Designing an antibody against subunit C of a Pseudomonas NADH-quinone reductase

A lysine projects from a helix in the middle of this site, with acidic residues to one side and hydrophobic ones nearby. It belongs to the target, Na(+)-translocating NADH-quinone reductase subunit C from Pseudomonas, possibly represented here by a single domain. The binder is an antibody Fv.

Target sequence: MTDVHGLVAGSVPAEQFDLLLEGTDIRGVKVSAALKLHLVNGLTPKEACEQTGADRSQFSLRLKSIRIVNDRVARLVKFYAIA

Starting heavy and light chains: VH: QVQLQESGPGLVAPSQSLSITCTVSGFSLSSYLVNWVRQPPGKGLEWLGMIYANGRTNYNSALKSRLSISKDNSKSQVFLKMNSLHTDDTARYYCARGIGSSASYWGQGTTVTVSS VL: DIVLTQSPASLSASVGETVTITCRASGNIRYNLAWYQQKQGKSPQLLVYYAGILADGVPSRFSGSGSGTQYSLKINSLQPDDFGSYYCQHDYSIITFGGGTKLEIK

Predicted starting complex, target first:
């Protein structure tokens, strides 16, 4: 499932990233830093993993987890929106 | 290679506006965020604000009412504007890619003096 | 806004010594802390990000650690080139720098 509400690399605010990460079971420091470099800072998956030492396959798996959490949050918005 | 270069007015009178241009090369502004940071003479670093790849901005809360950051992706330029200058705004102004990350790149900075 | 309190403000040490600089955050920043070195007249240079990951090209005698509100930069076996100013910085929602630590040769 493609990200309907736009987790665009380099455009995700750091606070949004942290809240999404908190909604996952991701605990690895290297893969977490790589995900942040990709989503917040705009590095490609290759660059982010090379720089942090994170495993490329773990990165791909965990990025999918982040996107699933994001999609769930986007679907829930209508239950919390006041206007 | 990734490079950032600041260009500003040097000397500006109080109450006027400051405009600084950051020209970047080696990366796309449509893919990376850029930060603005300043450093008064002999003092520490102060973050001013940032512009994300999608154009969203975020500002230092104490300076927000006087700051505007914008960019032109096609020209590879990021713009800082600060209104209502005080002598306390005298500083070296930097643009930087990826502050707080492993891809941190800084310009050499440009000195702005606010004086009569 | 989260405030970073950096200590000490200045530090004198000899070549070969090991020093530790600390940075305390007013709220939990969840490893979102970086360390920078700035030499006189130069732009800052990134040393450590995400609390403990060393930036490319930084010697392994530098190390970062910490969690929650308490973070540290350790410099083992000081070299002449290590003297200068050090800043911590967090990037949770907004960016704030610590007040700096000036490391001087004894």
């Amino acid at each position: 499932m493609t990200d309907v509400h736009g987790l665009v690399a380099g455009s995700v605010p750091a606070e949004q990233f942290d809240l999404l990460l908190e909604g996952t079971d991701i605990r690895g420091v290297k893969v977490s830093a790589a995900l942040k470099l990709h989503l917040v800072n705009g590095l490609t998956p290759k660059e982010a993993c090379e720089q942090t030492g994170a495993d490329r396959s773990q990165f791909s798996l965990r990025l999918k987890s982040i996107r699933i959490v994001n999609d769930r949050v986007a679907r829930l918005v209508k239950f919390y929106a006041i206007a | 290679q990734v490079q950032l270069q600041e260009s500003g007015p040097g000397l500006v009178a109080p109450s006027q506006s400051l405009s600084i241009t950051c020209t970047v090369s080696g990366f796309s502004l449509s893919s990376y965020l850029v930060n603005w940071v300043r450093q008064p003479p002999g003092k520490g670093l102060e973050w001013l604000g940032m512009i994300y790849a999608n154009g969203r901005t975020n500002y230092n809360s104490a300076l927000k009412s006087r700051l505007s950051i914008s960019k032109d992706n096609s020209k590879s330029q990021v713009f800082l504007k600060m209104n209502s200058l005080h002598t306390d705004d005298t500083a070296r102004y930097y643009c930087a890619r990826g502050i707080g990350s492993s891809a941190s790149y800084w310009g050499q900075g440009t000195t702005v003096t606010v004086s009569s | 806004d989260i405030v970073l309190t950096q200590s000490p403000a200045s530090l004198s040490a000899s070549v070969g010594e090991t020093v530790t600089i600390t940075c305390r955050a007013s709220g939990n920043i969840r490893y979102n802390l970086a360390w920078y070195q700035q030499k006189q007249g130069k732009s800052p240079q990134l040393l450590v990000y995400y609390a403990g990951i060393l930036a490319d090209g930084v010697p392994s005698r530098f190390s970062g650690s910490g969690s929650g509100t308490q973070y540290s930069l350790k410099i083992n076996s000081l070299q002449p080139d290590d003297f200068g100013s050090y800043y911590c910085q967090h990037d949770y929602s907004i960016i704030t720098f610590g007040g700096g630590t000036k490391l001087e040769i004894k």

Numbering runs sequentially along each chain, not by an antibody scheme. The lysine is target K36, which starts out paired with light D91 and hydrogen-bonded to light N32. All structures, and every verdict on whether binding rises, falls or holds, are computed rather than measured. Each mutant is made from the current lead, the best design so far, and compared with it.

1. Q: Does heavy N54K bring about stronger binding than that of the starting design?

A: No, predicted binding weakens. In CDR-H2, heavy N54 rests against target loop residue S11 and makes a hydrogen bond to it involving the backbone. Lysine keeps the touch but loses the bond. Heavy A53 also lets go of target G10, and heavy A103 of target L43. The long, charged side chain probably unsettles a close fit between loops.

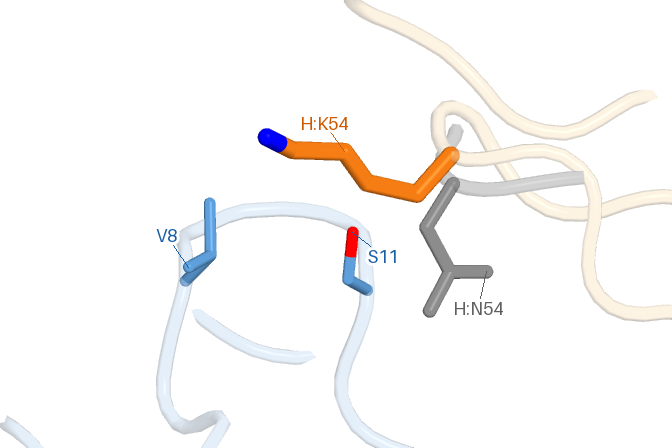
Heavy N54K near target V8 and S11, with the old side chain gray, the new one orange and target residues blue. The close-ups each come from a single predicted structure, whose polar contacts are dashed; the text goes by what most predictions agree on, which may be fewer bonds.

2. Q: Does heavy S101T + light D91E + light Y92T damage binding to the target?

A: It does; modelled binding suffers. Heavy T101 in CDR-H3 meets target L37 just as serine did. In CDR-L3, light E91 lies against target A14 and loses the salt bridge to target K36, while light T92 only grazes target D18, where tyrosine packed. The broken charge pair is a plausible cause, but the substitutions are not tested separately.

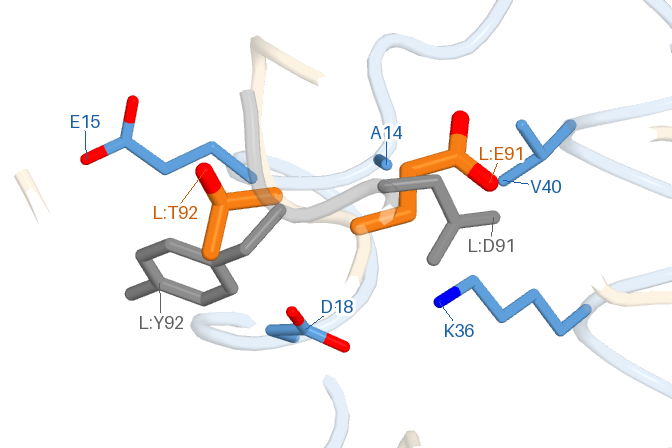
Light D91E + light Y92T near target A14, E15, D18, K36 and V40.

3. Q: Is light I53N likely to be harmful to binding?

A: Yes, it is predicted to be very harmful. Light I53 in CDR-L2 only brushes target V29 and A33, yet with asparagine the complex can no longer be placed reliably. Such faint contacts hardly explain so large a drop, though a polar amide may be a poor neighbour for this hydrophobic patch.

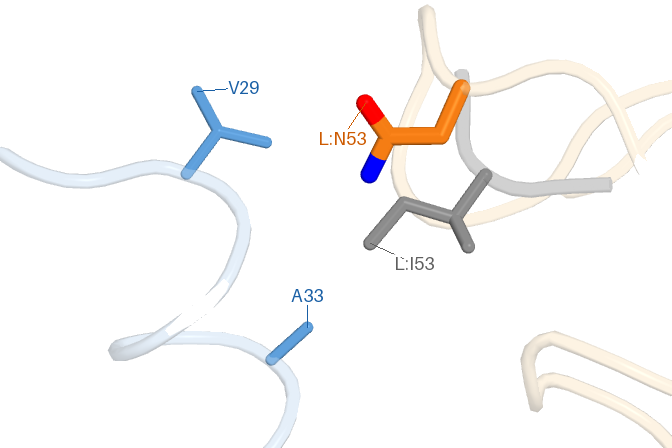
Light I53N beside target V29 and A33.

4. Q: How would heavy Y32S + light R30Y + light D91W change the interaction with the target?

A: It is expected to weaken it severely, and no dependable binding arrangement emerges. Heavy Y32 in CDR-H1 covers target G42 and L43 and hydrogen-bonds to target E47, a reach serine lacks. Light R30 in CDR-L1 and light D91 form salt bridges with target E22 and K36, which uncharged aromatic rings cannot replace. Any of these losses could contribute.

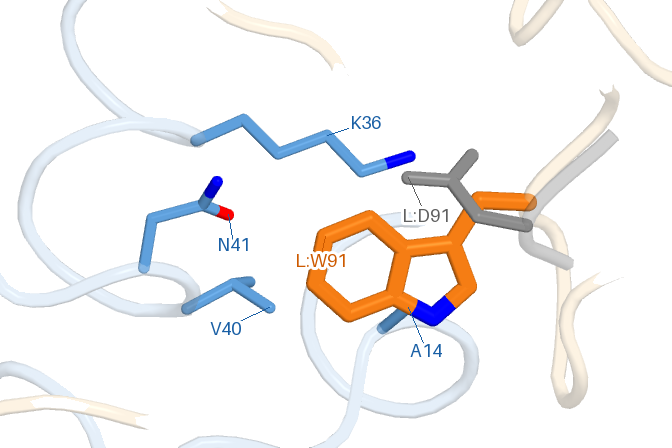
Light D91W among target A14, K36, V40 and N41.

5. Q: Does heavy Y52P + heavy G98R + light Y92D make binding stronger than the current lead's?

A: No, computed binding falls sharply, and the binder's position becomes uncertain. Proline removes the CDR-H2 ring lying along target S11, V12 and P13. Arginine adds bulk in CDR-H3 where glycine just reaches target N41. Aspartate replaces the ring against target D18 with a like charge. Lost packing, crowding and repulsion are all possible, and cannot be told apart here.

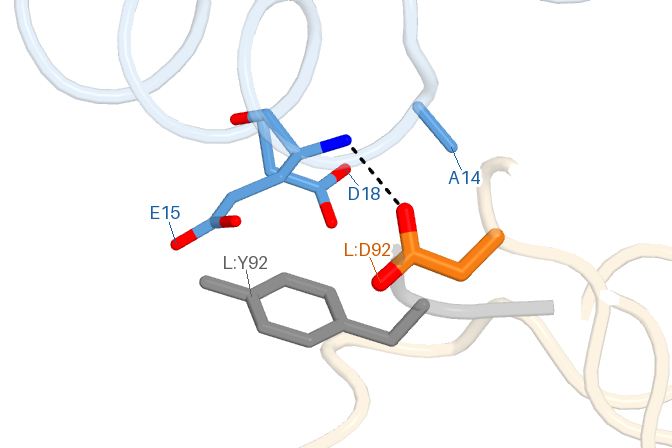
Light Y92D near target A14, E15 and D18.

6. Q: Does heavy Y52L damage binding?

A: It does; predicted binding declines. Tyrosine spans target S11, V12 and P13, whereas leucine reaches only P13. The heavy chain settles differently: its S31, Y32 and A53 gain contacts around target G10 and S11, but heavy Y32 loses target L43 and E47, and heavy L33 loses target V40. In this setting, the broad ring seems to help seat the neighbouring loop too.

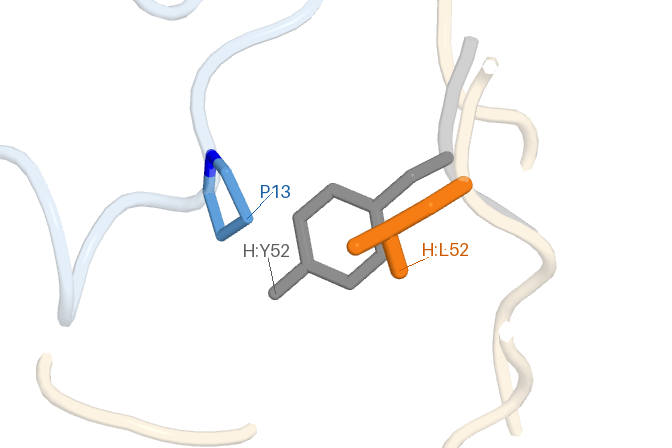
Heavy Y52L beside target P13, with the old binder laid onto the new pose.

7. Q: Is heavy N54H + heavy S101R + light R30E likely to be harmful?

A: Yes, likely very harmful, with no trustworthy model of the complex. Histidine replaces the asparagine bonded to target S11. Arginine puts a large cation where serine fits against target L37, next to target K36. Glutamate turns the salt-bridge partner of target E22 into a like charge. Repulsion is a reasonable suspect, though no single substitution can be blamed.

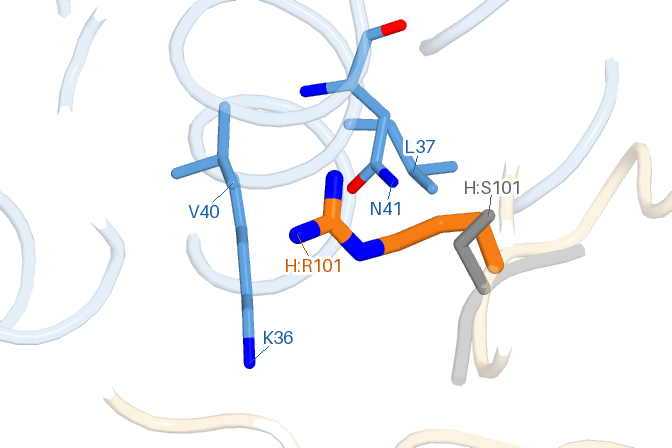
Heavy S101R near target K36, L37, V40 and N41, with the mutant laid onto the earlier design's pose.

8. Q: How would heavy S102I change the interaction?

A: It is predicted to weaken it. Heavy S102 in CDR-H3 both touches and hydrogen-bonds to target Q51. Isoleucine keeps the contact but has no hydroxyl for the bond, and heavy A53 also loses its packing against target G10. A small polar side chain appears to suit this glutamine better than a bulky hydrophobic one.

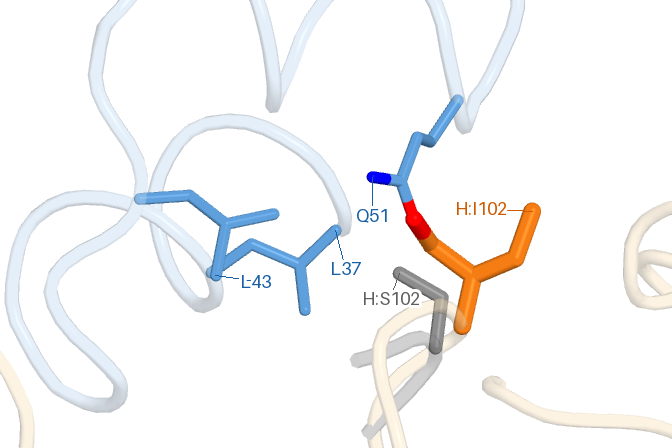
Heavy S102I near target L37, L43 and Q51.

9. Q: Does heavy Y32W bring about stronger binding?

A: No, modelled binding weakens. Tryptophan still covers target G42 and L43 and adds target N41, but the hydrogen bond to target E47 disappears, as does the contact of heavy A103 with target L43. The extra ring surface apparently does not make up for tyrosine's fit and hydroxyl.

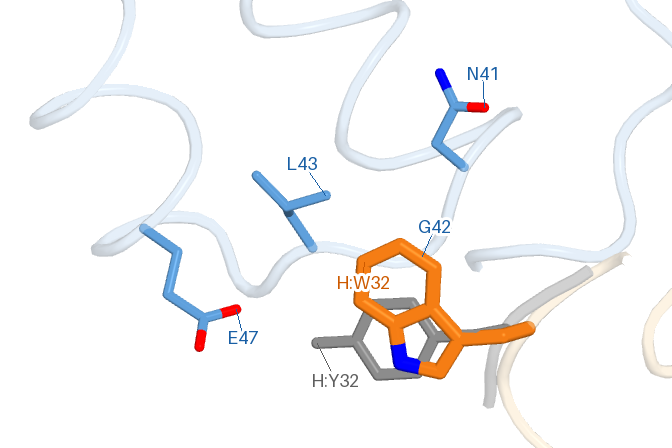
Heavy Y32W against target N41, G42, L43 and E47.

10. Q: Does heavy A53G + heavy I99S + light I53L damage binding?

A: It doesn't; predicted binding improves, and this mutant becomes the current lead. Heavy G53 gives up packing on target G10 but retains their backbone hydrogen bond. In CDR-H3, heavy S99 bonds to target N41, where isoleucine had no lasting contact. Light L53 settles against target V29 and K30, a fuller contact than isoleucine made. Heavy L33 trades packing on target V40 for a backbone bond with target N41, while heavy S102 leaves target Q51. The gain belongs to the set as a whole.

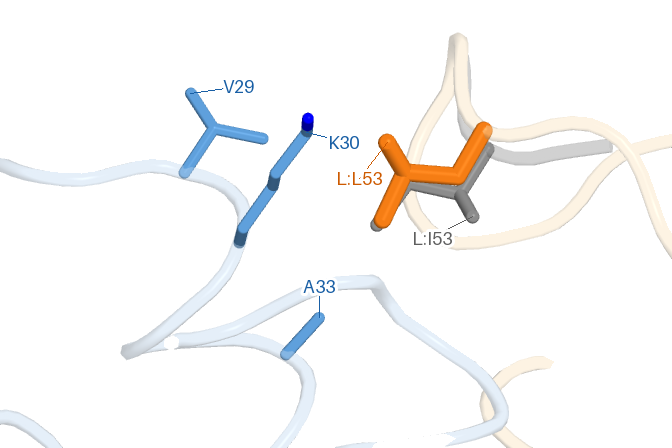
Light I53L beside target V29, K30 and A33.

11. Q: Is heavy S99G likely to be harmful?

A: No, likely beneficial, and the current lead now carries it. Glycine gives up serine's hydrogen bond to target N41 and makes no persistent contact of its own, so the contacts do not explain the gain. CDR-H3 may simply sit more comfortably with no side chain here.

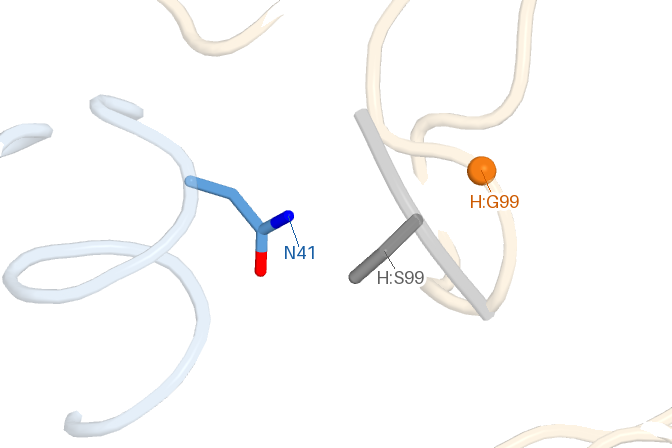
Heavy S99G near target N41.

12. Q: How would light Y92G change the interaction?

A: It is expected to strengthen it, and the substitution is kept. Tyrosine lies against target D18 and shares a backbone hydrogen bond with target E15; glycine merely skims target A14. However, light D91 gains a backbone-mediated bond to target K36, light S93 bonds to the backbone of target A14, and heavy S102 again packs against target Q51. Glycine's flexibility may let CDR-L3 position its neighbours better.

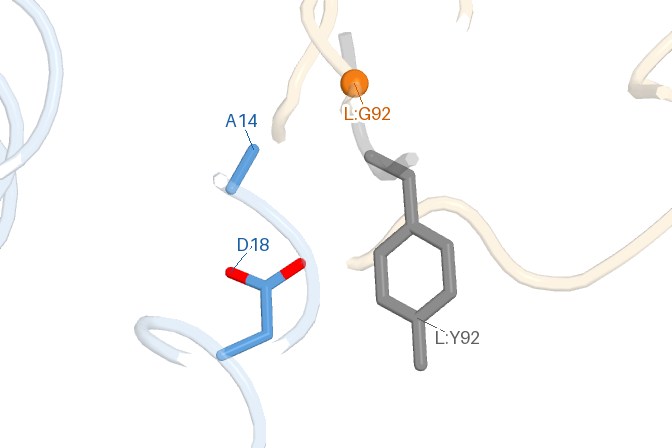
Light Y92G near target A14 and D18.

13. Q: Does light L53E give stronger binding than the current lead?

A: No, computed binding weakens. Glutamate still touches target V29 and replaces leucine's packing on target K30 with a salt bridge, while heavy S102 loses its packing against target Q51. The charge pair may not repay the cost of stripping water from a carboxylate beside valine. Together with the asparagine result, this suggests a preference for a hydrophobic side chain.

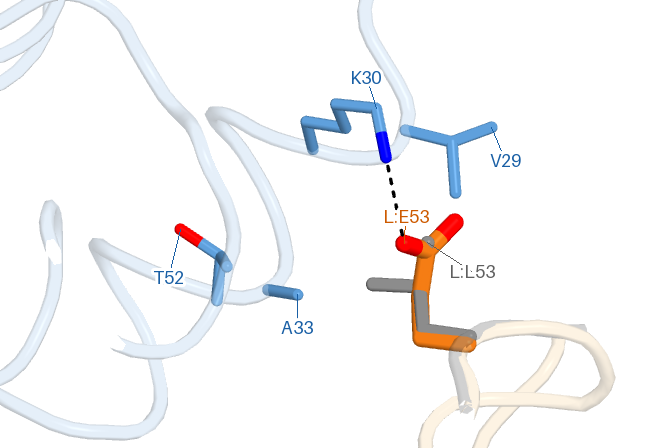
Light L53E near target V29, K30, A33 and T52.

14. Q: Does heavy S31T damage binding?

A: It doesn't; predicted binding is about the same, and the current lead stays. Serine and threonine at this CDR-H1 position both only graze target A9, G10, N41 and G42. The added methyl group seems to find nothing to grip or clash with.

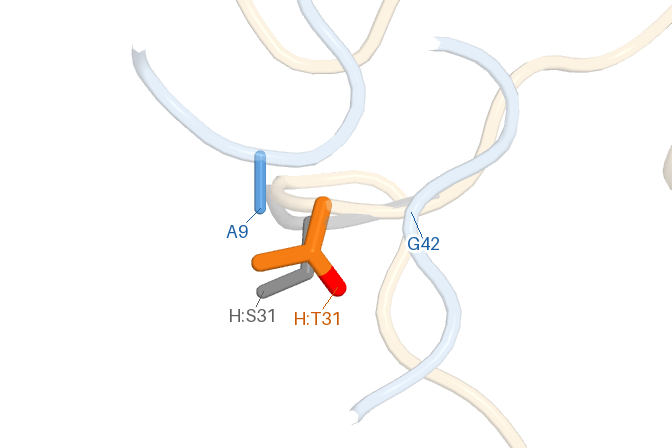
Heavy S31T near target A9 and G42.

15. Q: Is heavy S31A + heavy R56P + light Y49W likely to be harmful?

A: Yes, a large loss is predicted. Heavy A31 remains marginal, near target G10 and G42. Proline in CDR-H2 removes the bond from heavy R56 to the backbone of target S11. In the framework, light W49 keeps target T52 and adds target A33 and L37, but loses tyrosine's bond to the backbone of target Q51. The backbone bonds from heavy L33 to target N41 and heavy G53 to target G10 also vanish, and light L53 leaves target V29. Proline's rigidity or tryptophan's bulk could be disturbing the wider fit.

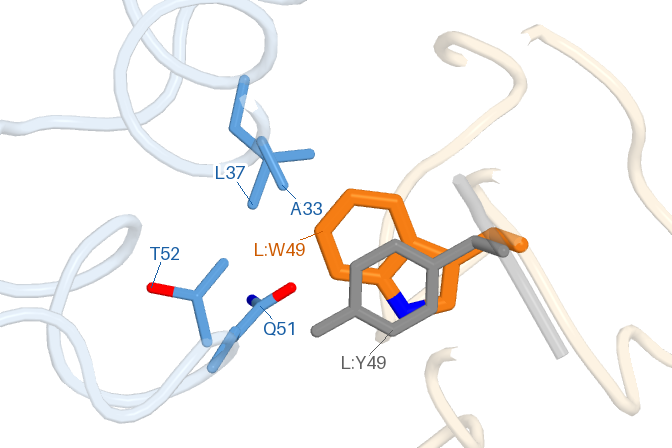
Light Y49W near target A33, L37, Q51 and T52.

16. Q: How would heavy R56K change the interaction?

A: It likely wouldn't change it much, so arginine stays. Lysine preserves the charge but drops the bond to the backbone of target S11, and heavy S102 loses its packing against target Q51. The arginine bond appears dispensable, making its loss alone an unlikely explanation for the previous mutant.

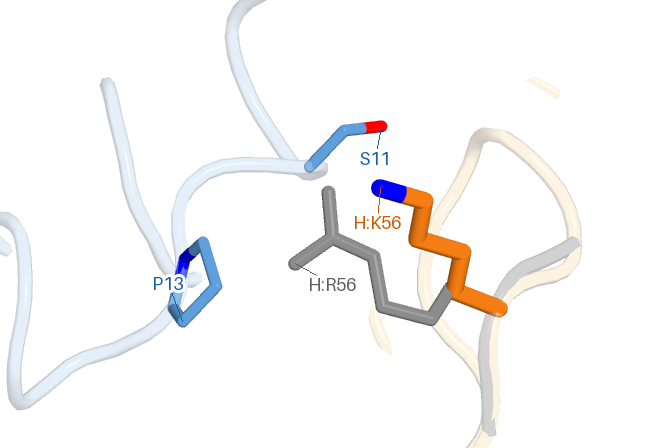
Heavy R56K near target S11 and P13.

17. Q: Does heavy Y52L + heavy R97P + heavy S102D bring about stronger binding?

A: No; predicted binding roughly matches the current lead, which is retained. Heavy L52 keeps target S11 but loses P13. In CDR-H3, proline removes arginine's faint touch on target L43, and heavy D102 preserves the hydrogen bond to target Q51 without the packing. Heavy S101 takes up packing and a bond with Q51 as heavy A103 loses its own bond there. Light L53 shifts from target K30 to T52, and heavy Y32 loses its bond to target E47. Since heavy Y52L alone was unfavorable earlier, its companions or the altered lead may compensate.

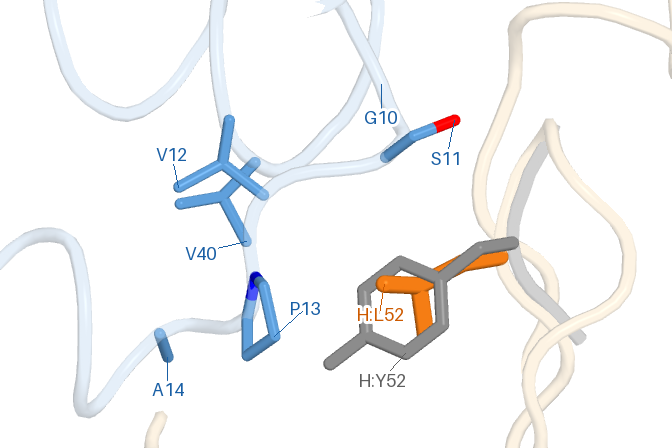
Heavy Y52L near target G10, S11, V12, P13, A14 and V40.

The best design overall is mutant 12, which differs from the start by heavy A53G + heavy I99G + light I53L + light Y92G. It is predicted to bind far better than the starting design, and its interface is modelled with confidence.

Final sequences: VH: QVQLQESGPGLVAPSQSLSITCTVSGFSLSSYLVNWVRQPPGKGLEWLGMIYGNGRTNYNSALKSRLSISKDNSKSQVFLKMNSLHTDDTARYYCARGGGSSASYWGQGTTVTVSS VL: DIVLTQSPASLSASVGETVTITCRASGNIRYNLAWYQQKQGKSPQLLVYYAGLLADGVPSRFSGSGSGTQYSLKINSLQPDDFGSYYCQHDGSIITFGGGTKLEIK

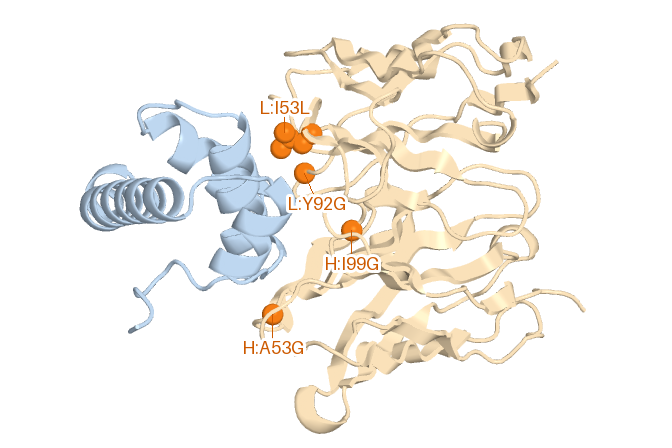
The whole final complex, with the target pale blue, the binder pale orange and side chains that differ from the start as orange spheres.

What does this target want from a binder? On the light chain, the predictions favor D91 paired with target K36, supported by N32, which bonds to target D18 and K36. They favor a hydrophobic residue at light 53, beside light Y50 on the patch around target V29. Light Y49 reaches target Q51 and T52, and glycine at light 92 accompanies bonds from light S93 to the backbone of target A14 and E15.

On the heavy chain, they favor Y32 across target G42, L43 and E47, and a compact polar residue at 102 facing target Q51. Heavy Y52, G53 and N54 follow the target loop from G10 to P13, while the backbone of heavy L33 holds target N41. Glycine is preferred to serine at heavy 99, and heavy 31 and 56 tolerate conservative swaps.

The predictions argue against asparagine or glutamate at light 53, lysine at heavy 54, tryptophan at heavy 32 and isoleucine at heavy 102. Replacing light D91 or R30 also warrants caution, although those substitutions appear only in combinations. An added salt bridge or a larger ring does not guarantee better modelled binding here, and in CDR-H3 and CDR-L3, removing a side chain can improve it.